Substitutions in a nanobody against UPF0250 protein A3729_05590

The target is UPF0250 protein A3729_05590 from Gammaproteobacteria.

Target sequence: MSNSSAKGLSASSSEDEVKIEFPCDYPIKAIGSNNIDLKALVIETVKVHAPDLDENRVTLNESSKGTFVSVRFHIYATGEAQLKAIHEALMATGHIKMVI

Starting nanobody, numbered sequentially along the chain: QVQLQESGGGLVQPGGSLRLSCAASGFTIKYYPMSWVRQAPEKGLEWVSTITPFVDTTYYKDSVKGRFTVSRDNAKNTLYLQMNSLKPEDAAQYYCARGLDLGPDFDEVTVDLRGQGTQVTVSS

A model of the two together, with the target as the first chain:
């Protein structure tokens, strides 16, 4: 049956929707090479900066050819510096094509 | 009321340029990856470009790389797409988007939030 998605962002009915305050639940997707265990690499890398990463919320989607995989995860984001550090660390691995 | 509103589309000749704008209201774009996607007649959504929050890393579909530039003005809460060297295959309804869900081949495109879109037509 269709399961349209529980998104990582809360449904917006809060009067504070207009402004974003940290800390917050923040979804991220990393796309990279499927020639390694990218899930494990992403988890290891992200946990350095977000030790509270919930590994049960990490999901994968493989490309049709199996060359690439996307890894979706959520962090409890504490601020811009943390998000920047995570983005830079993921790209520095050399295995990530895109972080969004 | 969270909204995106695109503008700046139009008719151009091949080789021409357009600049698309996307005004966001109800949320602050600097905290989110923001994207442009497009849809040509009889086709599904196609990812075009994404700009990341904070570090402003930009990503492009291969066929537009070098011709299109995504940017944003956080003070105006507005996303832009500068499109140069337009080709007939670029003709589409263009949407700016938040919450892009993109397959690892960049071909399974869904979005959480988008506007009504703005039409880009390239006459040959």
């Amino acid at each position: 049956m269709s399961n349209s998605s529980a998104k990582g962002l809360s449904a917006s009915s809060s009067e504070d929707e207009v402004k974003i305050e940290f800390p917050c639940d923040y979804p991220i997707k990393a796309i990279g090479s499927n020639n390694i265990d990218l899930k494990a690499l992403v988890i290891e890398t992200v946990k350095v900066h977000a030790p509270d990463l919930d590994e049960n919320r990490v999901t994968l989607n493989e490309s049709s050819k199996g060359t690439f995989v996307s890894v979706r995860f959520h962090i409890y984001a504490t601020g811009e510096a943390q998000l920047k550090a995570i983005h830079e660390a993921l790209m520095a691995t050399g295995h990530i094509k895109m972080v969004i | 009321q969270v909204q995106l509103q695109e503008s700046g589309g139009g008719l151009v000749q091949p080789g021409g340029s357009l600049r698309l704008s996307c005004a966001a209201s109800g949320f602050t774009i600097k905290y989110y990856p923001m994207s442009w996607v497009r849809q040509a007649p009889e086709k599904g959504l196609e990812w075009v470009s994404t700009i990341t929050p904070f570090v402003d890393t930009t990503y492009y579909k291969d066929s537009v790389k070098g011709r299109f530039t995504v940017s944003r003005d956080n003070a105006k809460n507005t996303l832009y797409l500068q499109m140069n060297s337009l080709k007939p295959e670029d003709a589409a309804q263009y949407y700016c988007a938040r919450g892009l869900d993109l397959g690892p081949d960049f071909d399974e495109v869904t979005v959480d939030l988008r506007g009504q879109g703005t039409q880009v037509t390239v006459s040959s």

All structures and binding effects here come from computation, not experiment.

The first design makes the substitution V55Q in the binder's CDR2, where valine rests against the target's helix residues K84 and H87. Predicted affinity rises, and this becomes the running best. Glutamine has the same partners, so the contacts alone don't explain the gain, though a longer, polar side chain may suit these polar neighbours better.

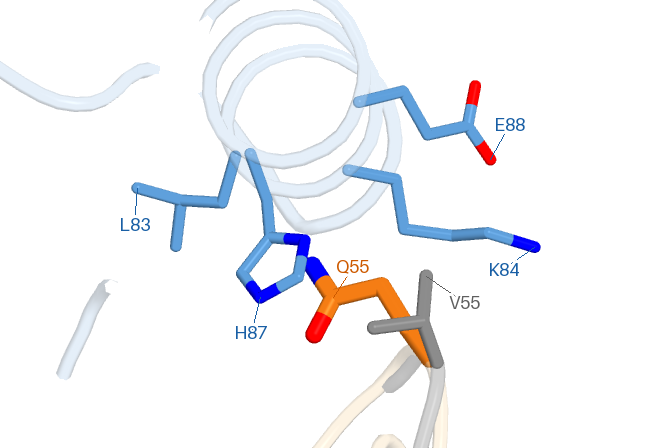
V55Q beside target K84 and H87, with the old side chain in gray, the new one in orange and target residues in blue. Each close-up shows one of several predicted models, with close polar atoms joined by dashes; only those that persist from model to model count as bonds in the text.

With Q55 in place, the next design combines F54Y, Y59F, D101I and D105I. In CDR2, F54 lies against target E80, L83 and K84, while Y59 touches target M98 and I100 and hydrogen bonds to H87 and the V99 backbone. In CDR3, D101 forms salt bridges with target K29 and R72, and D105 meets target S63 and the S64 backbone. Predicted affinity falls sharply, and the nanobody cannot be placed reliably on the target. Losing the charges and the Y59 hydroxyl is a plausible cause, but no substitution can be singled out.

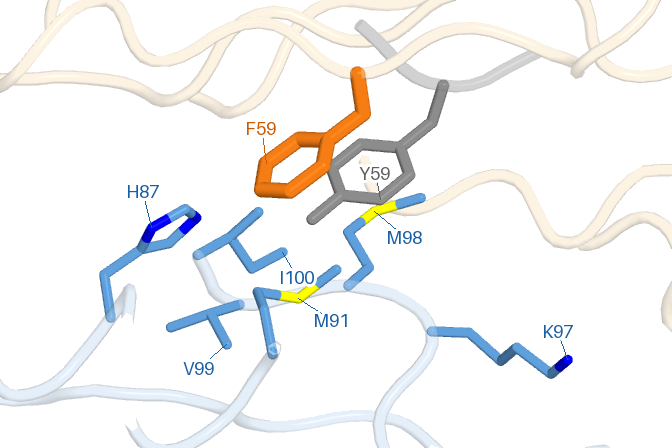
Y59F with target H87, M98, V99 and I100.

Another combination is Y31Q, F54I, D101W and D105Q. The binder's Y31, in CDR1, leans on target K19 and I20, and the other positions have the contacts just described. The result is a large fall in predicted affinity, again without a trustworthy binding geometry. Both combinations alter binder F54, D101 and D105, which suggests that at least one of them matters.

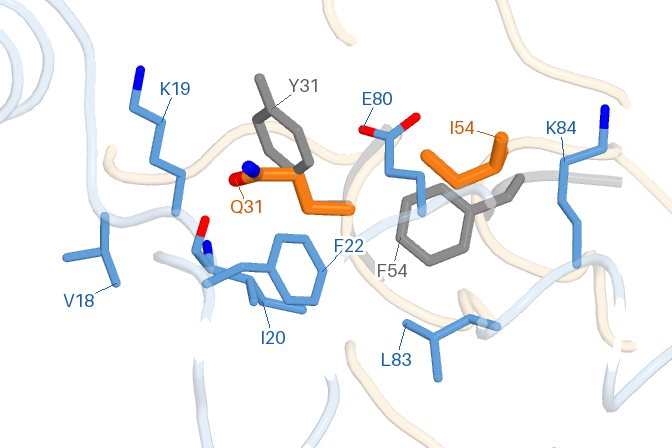
F54I and Y31Q overlaid on the earlier design's pose, near target K19, I20, E80 and L83.

F106Y adds a hydroxyl to a CDR3 ring that sits against target I31, K97 and M98. Predicted affinity is essentially unchanged, so phenylalanine stays. Tyrosine keeps those partners, while binder P104 gains a backbone hydrogen bond to target K97 and binder L102 loses touch with target M98. The ring common to both residues probably does the useful work.

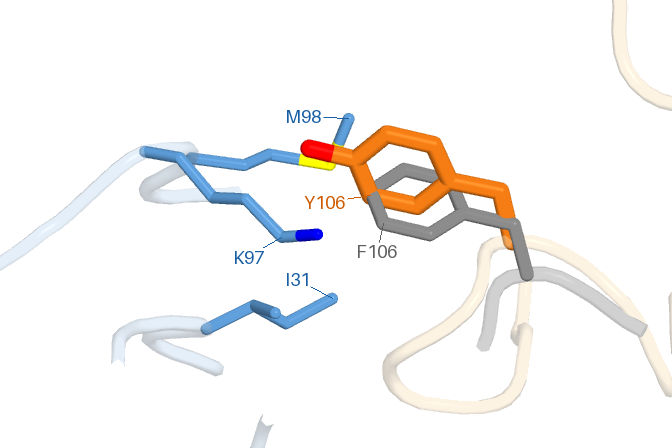
F106Y with target I31, K97 and M98.

P104D replaces a CDR3 proline nestled among target N61, E62, S63, F68, V69 and S70. Predicted affinity falls. Aspartate reaches only target S63 and S64, hydrogen bonding to their backbone. New contacts elsewhere, including binder F106 with target F68 and binder E108 with target S64, don't make up the difference. Proline likely supplies both a snug fit and a stiffer loop.

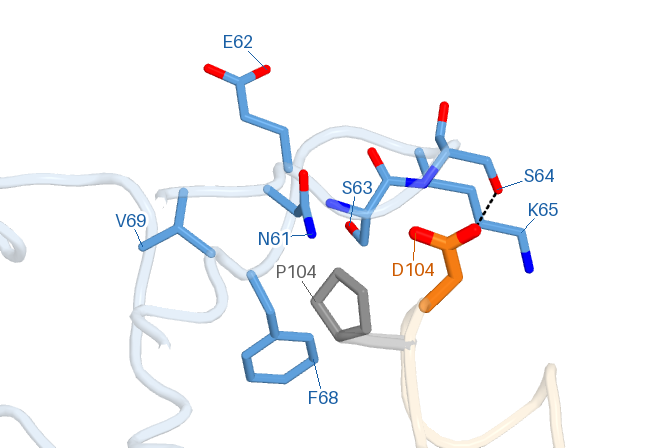
P104D with target N61 through K65, F68 and V69.

Next come T52L, F54L, Q55V and D101E together. Binder T52 only grazes target H87 and V99, F54 and Q55 lie along the target helix from E80 to H87, and D101 pairs with target K29 and R72. This set lowers predicted affinity. L52 now packs against H87 and V99, and E101 keeps the salt bridges, but L54 loses target K84 and V55 loses target H87. Undoing the earlier gain at position 55 may contribute, although the effects can't be separated.

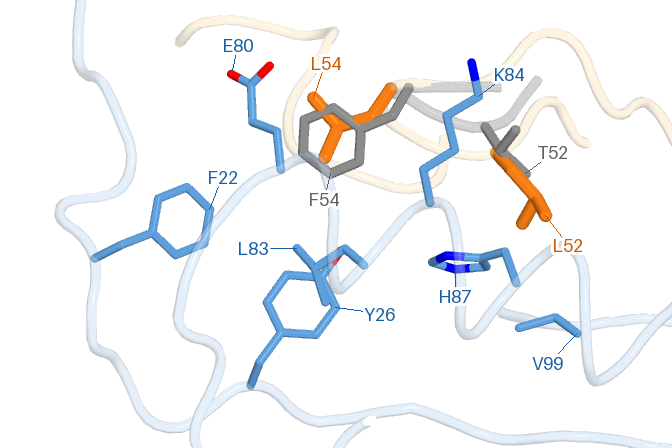
F54L and T52L with target E80, L83, K84, H87 and V99.

P33N changes a CDR1 proline that has no consistent contact with the target in the running best. Predicted affinity rises, and N33 is carried forward with Q55. The asparagine settles against target I100. That added contact may account for the gain, or removing proline may let the backbone sit more comfortably.

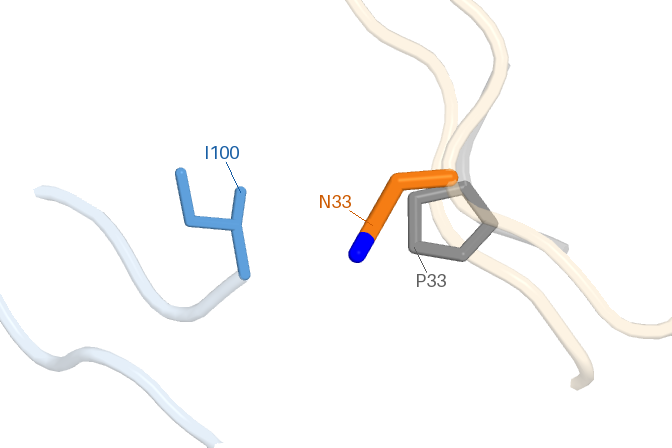
P33N beside target I100.

F54L is now tried alone. In the running best, this CDR2 phenylalanine touches target I20, E80 and L83. With leucine, predicted affinity falls. The smaller side chain keeps I20 and E80 but no longer reaches L83, and binder Q55 also loses target H87. Being hydrophobic is apparently not enough here, and the reach of the flat ring probably matters.

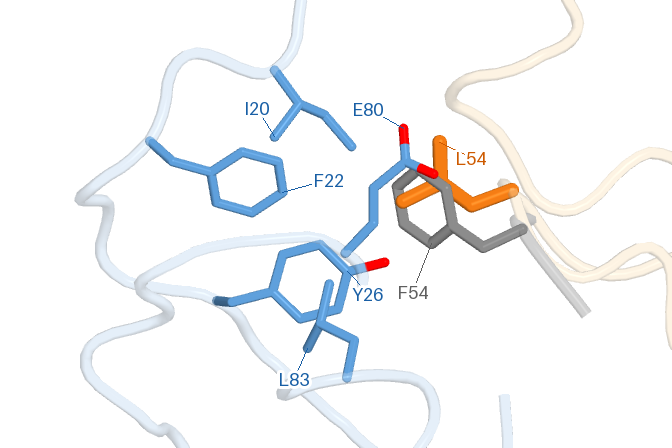
F54L with target I20, F22, Y26, E80 and L83.

F27Y alters a CDR1 residue that just brushes target E17. There is no appreciable change in predicted affinity, and the substitution is not kept. Tyrosine makes only glancing contact with target D16, E17 and V18, while binder T50 picks up target M98. The hydroxyl seems to find no firm partner on this loop.

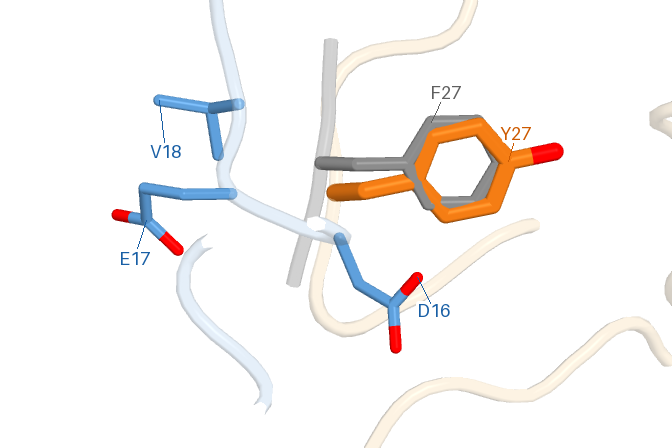
F27Y near target D16, E17 and V18.

D105Y replaces the CDR3 aspartate that touches target S63 and hydrogen bonds to the S64 backbone. A fall in predicted affinity follows. Tyrosine instead bonds to the backbone of target G66 and T67 and lies against G66 and F68, while binder P104 loses target E62 and S63. The bulky ring may gain its contacts at the expense of its neighbour's fit.

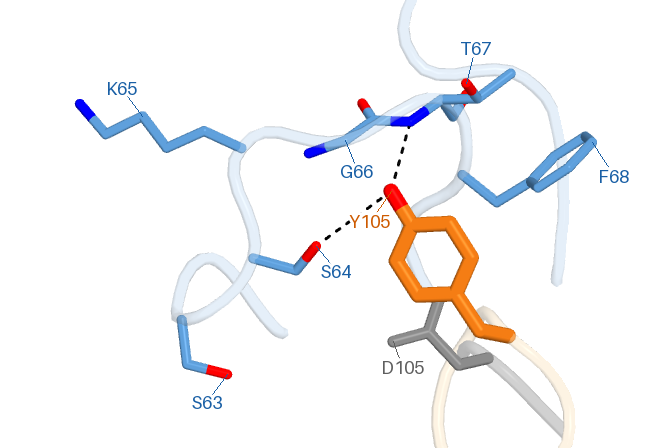
D105Y with target S63 through F68.

F27Q returns to the CDR1 phenylalanine at the edge of target E17. Predicted affinity holds about level, so the running best keeps F27. Glutamine rests on target V18, and binder T50 again meets target M98. Since aromatic and polar residues fare alike, this position probably contributes little through its side chain.

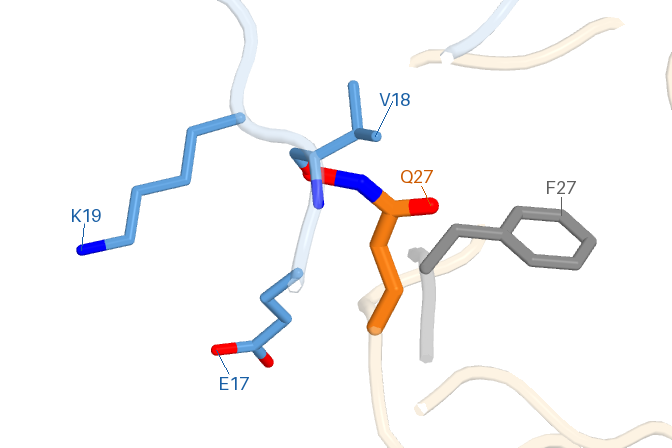
F27Q near target E17, V18 and K19.

D101Y puts an aromatic ring in place of the CDR3 aspartate paired with target K29 and R72. Predicted affinity falls. Tyrosine hydrogen bonds to target N61, binder Y59 gains target I100, and binder D105 bonds to target S63, but the salt bridges are gone. These new contacts seem a poor trade for a negative charge beside lysine and arginine.

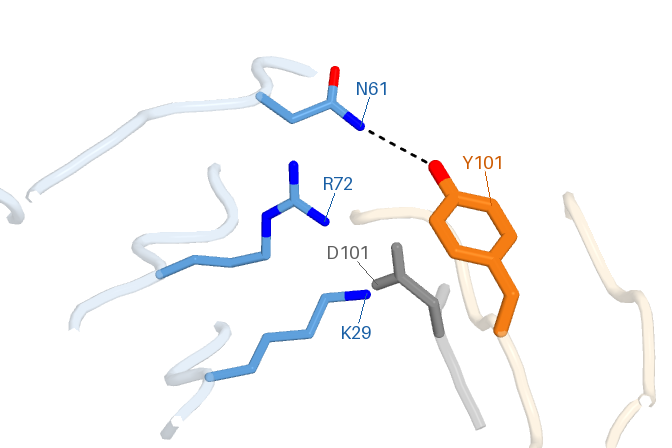
D101Y with target K29, N61 and R72.

D101T swaps the same salt-bridging aspartate for a small, neutral residue. Here too, predicted affinity falls. Threonine finds no lasting partner on the target. With both a small and a large neutral replacement doing worse, lost charge is a likelier explanation than crowding.

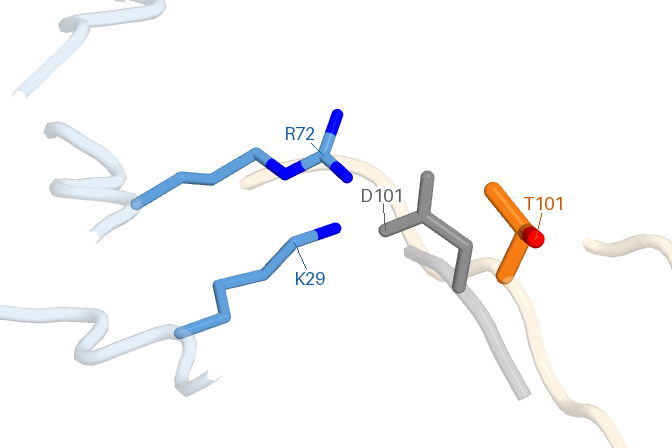
D101T with target K29 and R72.

P104K places lysine where the CDR3 proline fits against target N61, E62, S63, F68 and V69. Predicted affinity falls steeply. Lysine only skims target E62, S63 and S64, and the whole nanobody shifts. The backbone hydrogen bond to target K29 passes from binder L102 to L100, and binder Q55 loses target H87. As either charge does worse here, proline's compact, rigid shape is probably what counts.

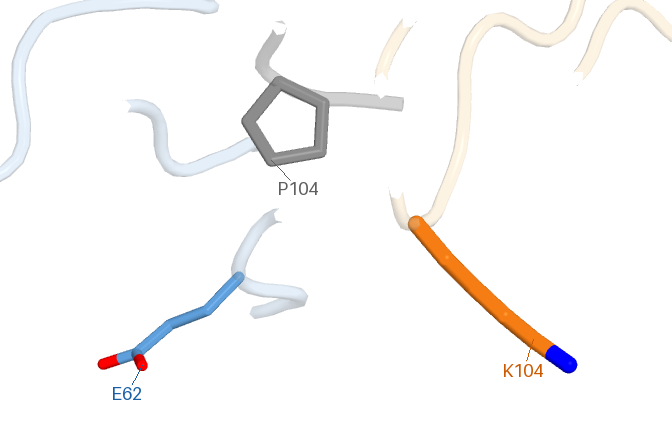
P104K near target E62, with the old binder overlaid on the new pose.

K30Y, Y31D, T52I and P53G change CDR1 and CDR2 together. Beforehand, binder K30 has no stable contact, Y31 rests on target K19 and I20, T52 lightly touches target H87 and V99, and P53 grazes target Y26. Predicted affinity rises, and the whole set joins the running best.

Y30 packs against target E80 and hydrogen bonds to it, D31 touches target I20 and bonds to its backbone, and I52 fits against target H87 and I100. G53 makes no regular contact, though it may let the loop adjust. Binder F54 gains target F22 and binder Y59 packs against target H87, while binder N33 loses target I100. Better packing and new hydrogen bonds plausibly explain the gain, but the credit belongs to the group.

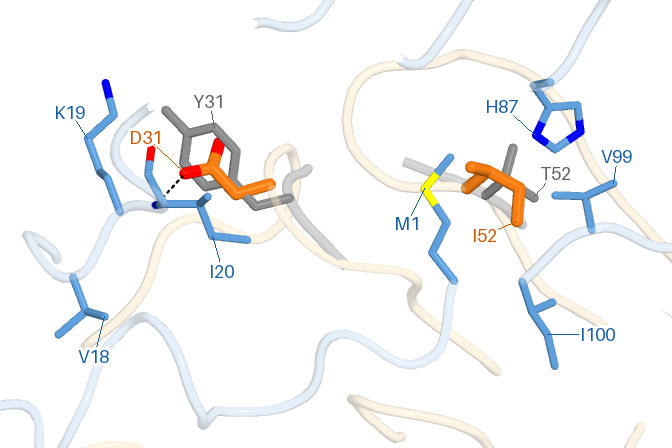
Y31D and T52I with target K19, I20, H87, V99 and I100.

L100Y enlarges a CDR3 leucine that has only marginal contact with target M98 and I100. The fall in predicted affinity is large, and leucine stays. Tyrosine packs against target I100, while binder P104 loses target N61. These modest changes don't explain so big an effect, although the ring might disturb the shape of CDR3.

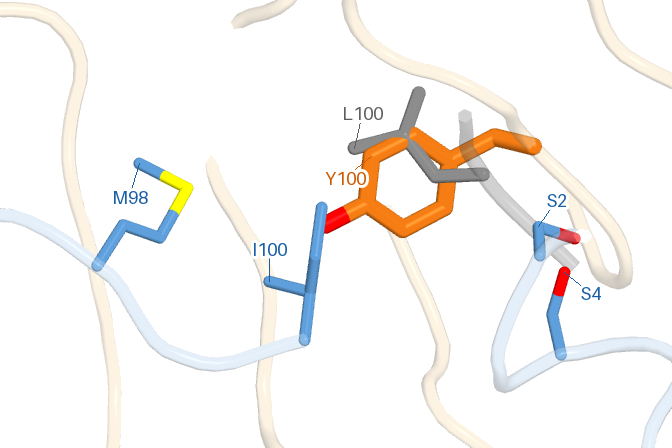
L100Y with target S2, S4, M98 and I100.

The best design overall carries K30Y, Y31D, P33N, T52I, P53G and V55Q. Its predicted affinity is far above that of the starting nanobody, and its interface is modelled with confidence.

Final sequence: QVQLQESGGGLVQPGGSLRLSCAASGFTIYDYNMSWVRQAPEKGLEWVSTIIGFQDTTYYKDSVKGRFTVSRDNAKNTLYLQMNSLKPEDAAQYYCARGLDLGPDFDEVTVDLRGQGTQVTVSS

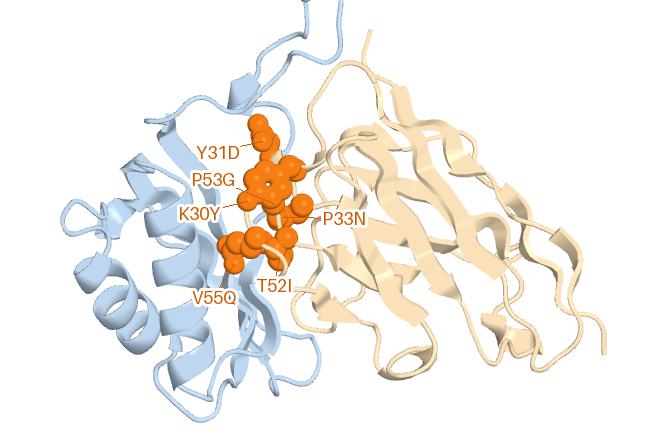
The final complex, with the target in pale blue, the binder in pale orange and side chains that differ from the start as orange spheres.

For this target, the predictions favor a CDR3 with a negative charge at position 101, facing target K29 and R72, and a proline at 104 against target N61 to S63, F68 and V69. Aspartate is preferred to tyrosine at 105, while either phenylalanine or tyrosine serves at 106, against target I31, K97 and M98. Binder L102, W47 and Y59 also gather around target M98, with Y59 hydrogen bonding to target H87 and the V99 backbone.

In CDR2, the predictions favor phenylalanine at 54, reaching target I20, F22, E80 and L83, and glutamine over valine at 55, beside target K84 and H87. In CDR1, asparagine is preferred to proline at 33, and position 27 tolerates tyrosine or glutamine. Binder Y30, D31, I52 and G53 are favored as a set, adding hydrogen bonds to target E80 and I20 and packing against target H87 and I100.

The changes to avoid, going by predicted affinity, are neutralizing binder D101, replacing P104 with a charged residue, shrinking F54 to leucine, and putting a bulky tyrosine at binder position 100 or 105.